An arginine projects from a helix of the target, a glucosaminidase domain-containing protein from Bacillales, toward the loops of an antibody Fv. Every structure and outcome here is a computed prediction, untested by experiment.

Target: MNQFVKKVNPNAPELGRFYQTLGKYYGIRGDVAFAQAIHETDYFRFTGVVTPEQNNYSGIGATGGDTRGASFENQEEGVLAQLQHLYAYATAKPLPDQYPLVDPRFHLVDRGSAPTWTALNGKWAVPGTTYGQSILNLYEKMIHSG

Starting Fv: VH: QVQLQESGAEVMKPGASVKISCKATGYTFTDYYMEWVKQRPGHGLEWIGEINPDNGKTYYNEKFKGKATFTADTSSNTAYMQLSSLTSEDSAVYYCARWLVRKTYWGQGTTLTVSS VL: DIELTQSPATLSVTPGDSVSLSCRASQSVYNALHWYQQKSHESPRLLIKYASKLESGIPSRFSGSGSGTDFTLSINSVETEDFGMYFCQQYQSAPFTFGGGTKLEIK

Numbering is sequential along each chain. Antibody residues and mutations carry VH or VL; all other residues are the target's.

Problem 1. VL Y30 lies against P52 and E53, and VL A32 grazes Q75. How does VL Y30I + A32H fare?

Solution. It comes out far behind the start in the prediction, with no reliable placement on the target. Isoleucine may cover P52 poorly, or histidine may crowd Q75.

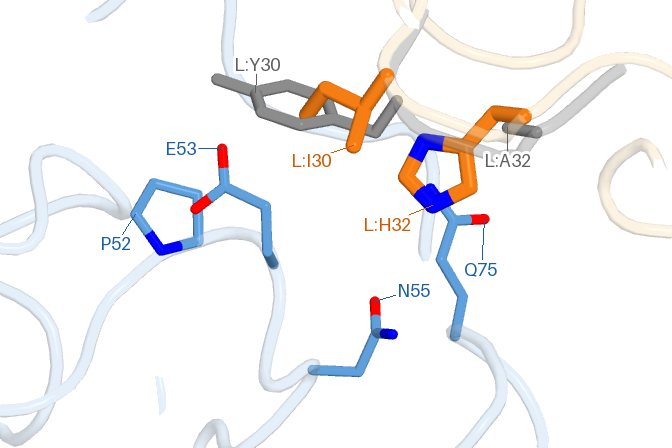
VL Y30I + A32H overlaid on the earlier pose near P52, E53 and Q75, with old side chains gray, new ones orange and target residues blue. Only one of the repeated predictions is pictured each time, with dashes for its possible hydrogen bonds; the description keeps to bonds found in a majority of the models.

Problem 2. VL N31 hydrogen-bonds to the E73 backbone, while VL K53 skirts E73, N74 and E77. What does VL N31S + K53T do?

Solution. It is predicted to destabilize the complex severely, leaving the pose uncertain. Serine may fall short of E73, and threonine removes a positive charge beside an acidic patch.

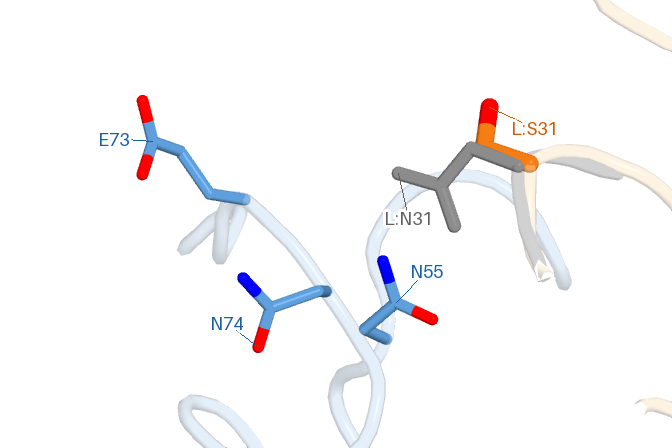
VL N31S overlaid on the earlier pose near E73 and N74.

Problem 3. VH R102 rests on Y99 and hydrogen-bonds to E76 through its backbone. VL Y91 only brushes E14, R17, F18 and Q75. What of VH R102K + VL Y91E?

Solution. This candidate comes out ahead in the prediction and becomes the running best. Lysine keeps arginine's contacts, VL E91 forms a salt bridge with R17, and VH D54 gains a hydrogen bond to Q20. The charge pair is the likeliest cause, though the mutations are not tested separately.

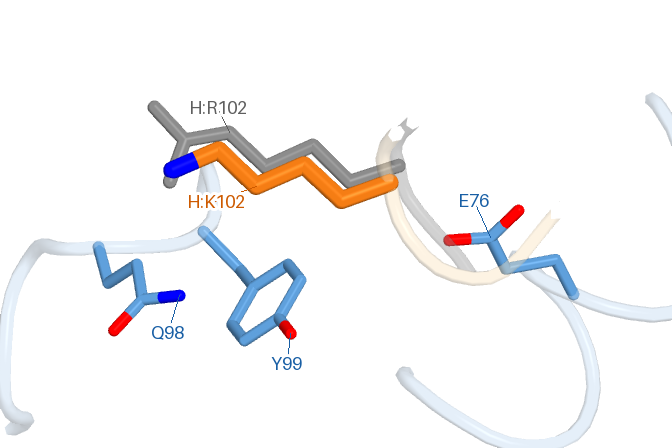
VH R102K beside E76 and Y99.

Problem 4. VH N52 hydrogen-bonds to Q20, and VH V101 nestles against F18, T21 and L22. Where does VH N52D + V101P land?

Solution. Far behind the running best in the prediction, and without a dependable pose. Aspartate cannot donate a hydrogen bond as asparagine can, and proline may distort CDR-H3.

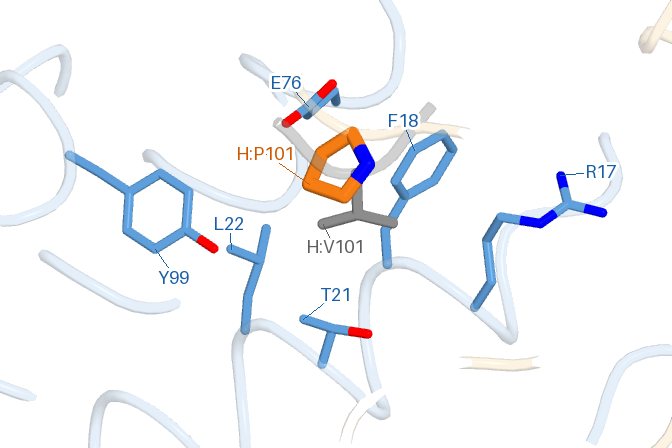
VH V101P overlaid on the earlier pose near F18, T21 and L22.

Problem 5. VH E35 makes a salt bridge with R17. VL A94 touches E14 and hydrogen-bonds to it through its backbone. How does VH E35Q + VL A94H compare?

Solution. A large destabilization is predicted, and the pose is unresolved. Glutamine gives up a charge facing R17, while histidine may be too bulky beside E14.

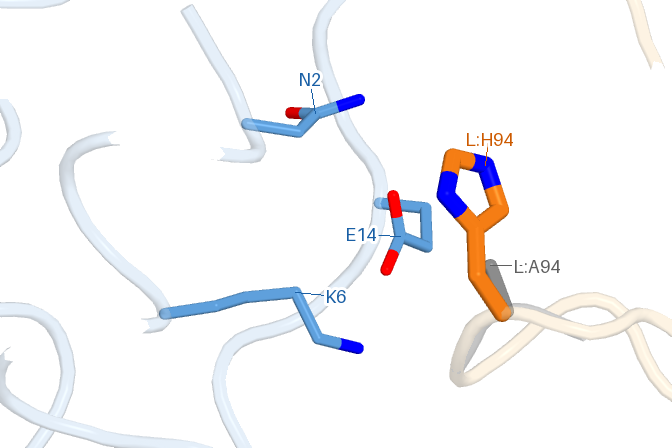
VL A94H overlaid on the earlier pose near K6 and E14.

Problem 6. VH K102 contacts E76 and Y99, and VL Y30 covers P52 and E53. What follows from VH K102L + VL Y30G?

Solution. The candidate falls far behind in the prediction, with no trustworthy pose. Glycine removes the ring over P52 and may loosen CDR-L1; leucine's share is unknown.

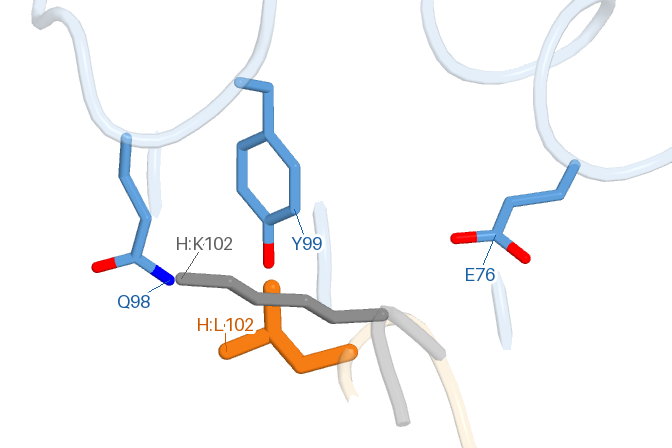
VH K102L near E76 and Y99.

Problem 7. VH Y59 leans on Q3, and VH K102 still meets E76 and Y99. What happens with VH Y59Q + K102Y?

Solution. The pair is predicted to stabilize the complex and is carried forward. VH Y102 keeps the backbone hydrogen bond and spreads across E76, L80 and Y99. VH Q59 only grazes E14, and VH E50 now sits near that like-charged residue. The ring's broader coverage plausibly outweighs these costs.

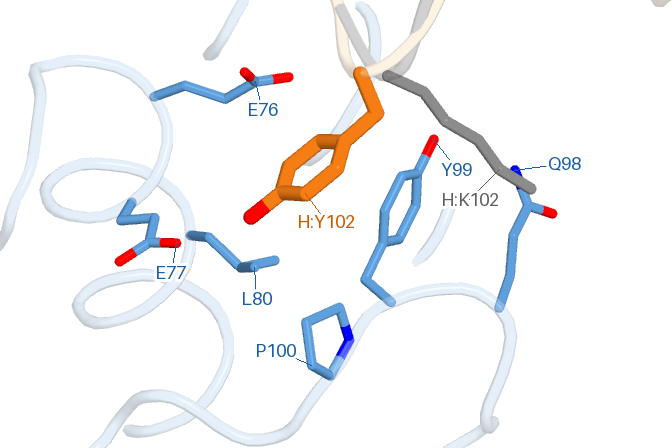
VH K102Y among E76, L80 and Y99.

Problem 8. VH V101 touches R17, F18, T21 and L22, and VL F96 lies against E14. How does VH V101P + VL F96M do?

Solution. The prediction puts it far behind, with its placement in doubt. Proline recurs from candidate 4, suggesting that it strains the loop, though losing the ring at VL 96 may also matter.

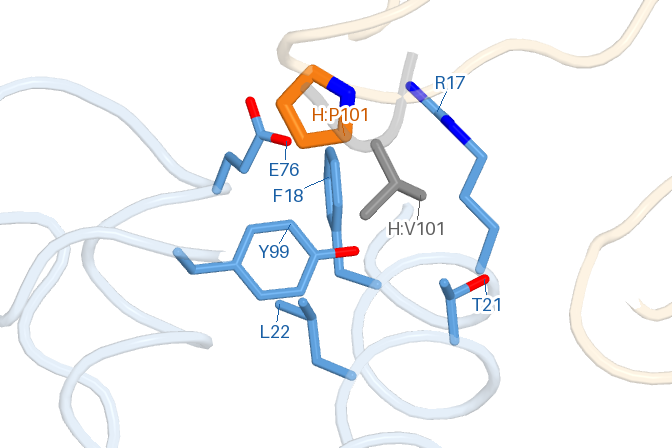
VH V101P overlaid on the earlier pose near R17, F18, T21 and L22.

Problem 9. VH Y33 lies along G16, R17 and Q20, and VH N52 hydrogen-bonds to Q20. What is the effect of VH Y33E + N52D?

Solution. It is predicted to destabilize the complex greatly, and no convincing pose emerges. Acids near R17 may not replace a ring fitted against the helix, and they could repel VH E50 and VH D54.

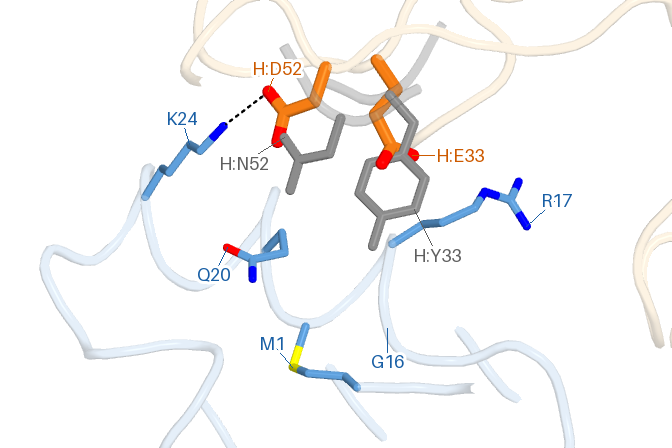
VH Y33E + N52D near G16, R17 and Q20.

Problem 10. Take VH Y33, on that same helix, and VL N31, bonded to the E73 backbone. How does VH Y33F + VL N31S fare?

Solution. It comes out far behind in the prediction. Phenylalanine preserves the ring's contacts, but serine loses the hydrogen bond and merely skims N55, E73 and N74. VH N52 also stops pressing against Q20, and VH D54 loses its bond there. Serine, shared with candidate 2, is a suspect, as is the missing hydroxyl.

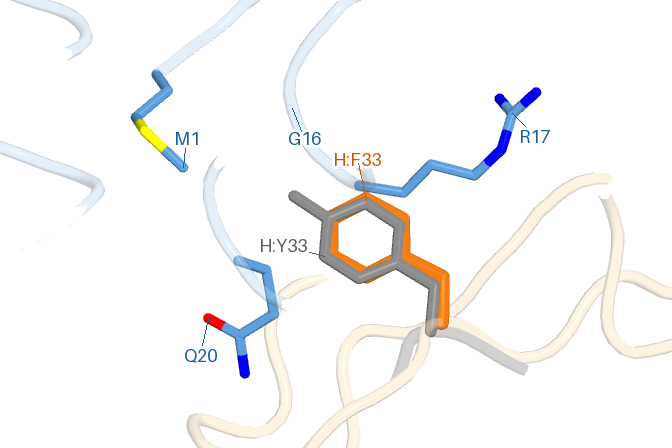
VH Y33F against G16, R17 and Q20.

Problem 11. VL A32 grazes Q75. VL Q92 touches P13, hydrogen-bonds to Q75 and pairs backbone to backbone with E14. What does VL A32V + Q92Y bring?

Solution. Predicted to stabilize the complex, it becomes the running best. Valine settles against Q75, while tyrosine keeps the P13 and E14 contacts and trades the Q75 bond for one to the N11 backbone. Salt bridges appear from VL K49 to E76 and from VL K53 to E73. Together, the mutations probably seat VL more snugly.

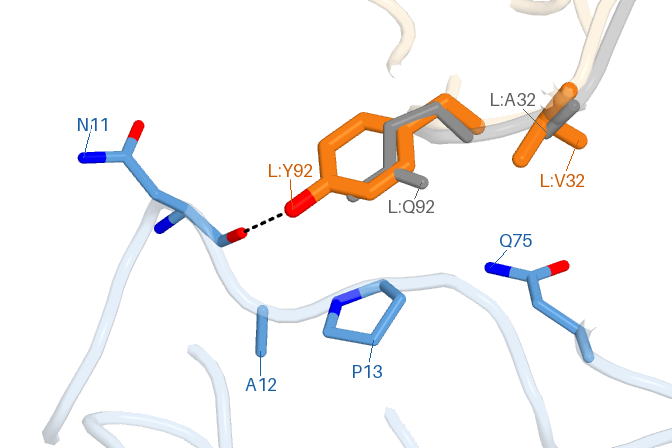
VL A32V + Q92Y near N11, P13 and Q75.

Problem 12. VH Y102 spans E76, L80 and Y99, and VL E91 pairs with R17. What if VH Y102R + VL E91Y restores the starting residues?

Solution. The candidate drops far behind in the prediction. Arginine keeps Y99 and the backbone bond to E76 but loses L80, and tyrosine offers R17 a hydrogen bond in place of a salt bridge. The links from VH D54 to Q20, VH L100 to R17 and VL K49 to E76 also go. Both reversions plausibly contribute.

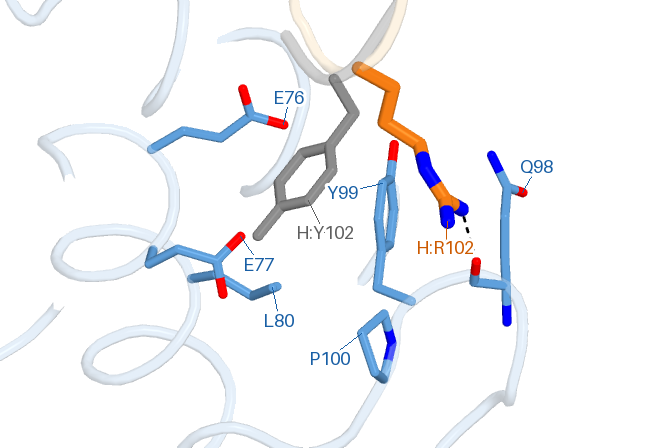
VH Y102R near E76, L80 and Y99.

Problem 13. VH Y33 lines G16, R17 and Q20, while VH Y102 covers E76, L80 and Y99. Where does VH Y33R + Y102F stand?

Solution. Severe destabilization is predicted, with no credible pose. Placing a positive charge beside R17 seems the likelier cause, but the lost hydroxyl at VH 102 cannot be excluded.

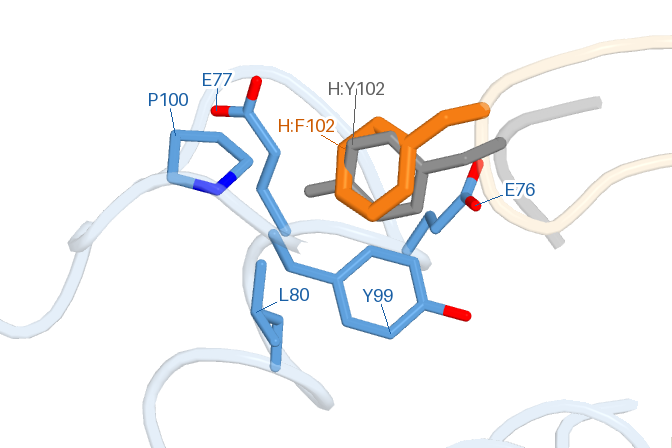
VH Y102F near E76, L80 and Y99.

Problem 14. VH V101 sits among R17, F18, T21 and L22. VL Y92 contacts P13 and E14 and hydrogen-bonds to the N11 backbone. What comes of VH V101F + VL Y92F?

Solution. It finishes far behind in the prediction. VL F92 still touches N11 but loses that hydrogen bond. VH F101 leaves R17 and reaches E76 and Y99. Despite new salt bridges from VH D31 to K24 and VH E35 to R17, the backbone bonds from VH T30 to Q20 and VH D31 to T21 vanish. The larger ring may shift VH along the helix.

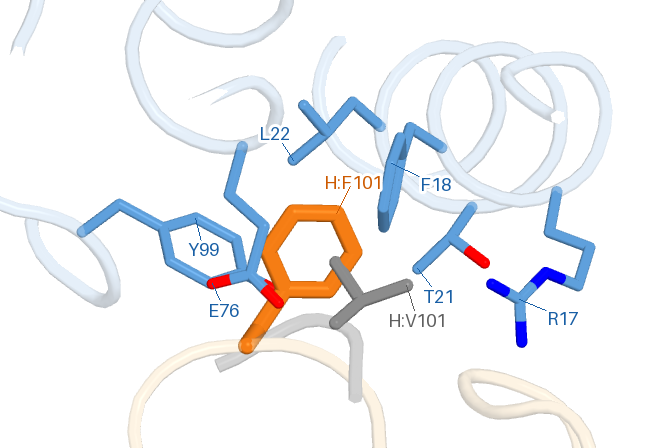
VH V101F among F18, T21, L22, E76 and Y99.

Problem 15. VH V101 contacts R17, F18, T21 and L22, next to VH Y102 on E76, L80 and Y99. How does VH V101L + Y102R compare?

Solution. This one comes out behind in the prediction. Leucine exchanges R17 for E76, and arginine retains only Y99. VH T30 and VH D31 form new bonds to K24 but again lose those to Q20 and T21, suggesting that extra bulk at VH 101 displaces CDR-H1.

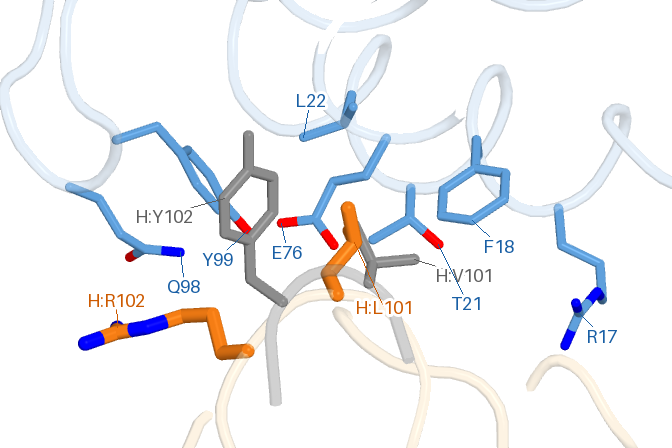
VH V101L + Y102R near F18, T21, L22, E76 and Y99.

The best design is candidate 11, carrying VH Y59Q + R102Y and VL A32V + Y91E + Q92Y. It comes out far ahead of the start in the prediction, with moderate confidence in its interface.

Final Fv: VH: QVQLQESGAEVMKPGASVKISCKATGYTFTDYYMEWVKQRPGHGLEWIGEINPDNGKTQYNEKFKGKATFTADTSSNTAYMQLSSLTSEDSAVYYCARWLVYKTYWGQGTTLTVSS VL: DIELTQSPATLSVTPGDSVSLSCRASQSVYNVLHWYQQKSHESPRLLIKYASKLESGIPSRFSGSGSGTDFTLSINSVETEDFGMYFCQQEYSAPFTFGGGTKLEIK

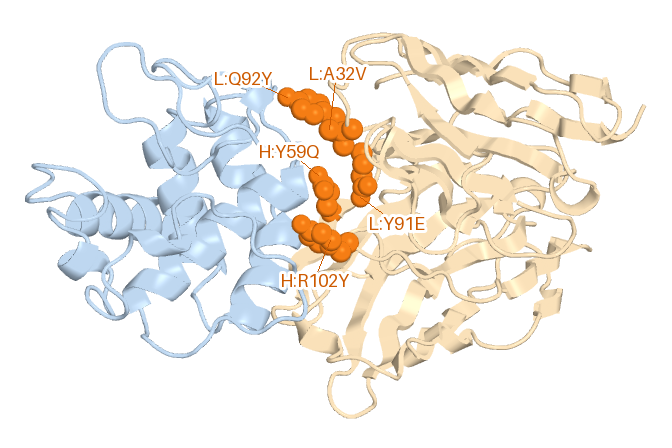
The final complex, with the target pale blue, the Fv pale orange and side chains that differ from the start as orange spheres.

Since mutations come in pairs, single-position preferences remain inferences. Along the helix bearing R17, the predictions favor an acid at VL 91, tyrosine at VH 33, a compact valine at VH 101 against F18, T21 and L22, and asparagine at VH 52 for Q20. They favor tyrosine at VH 102 over L80 and Y99, at VL 30 over P52, and at VL 92 beside N11 and P13. Around E73 to E77, they favor asparagine at VL 31, valine at VL 32 and lysines at VL 49 and VL 53.

The predictions discourage proline or larger side chains at VH 101, charge at VH 33, aspartate at VH 52, serine at VL 31, and removing the ring at VL 30.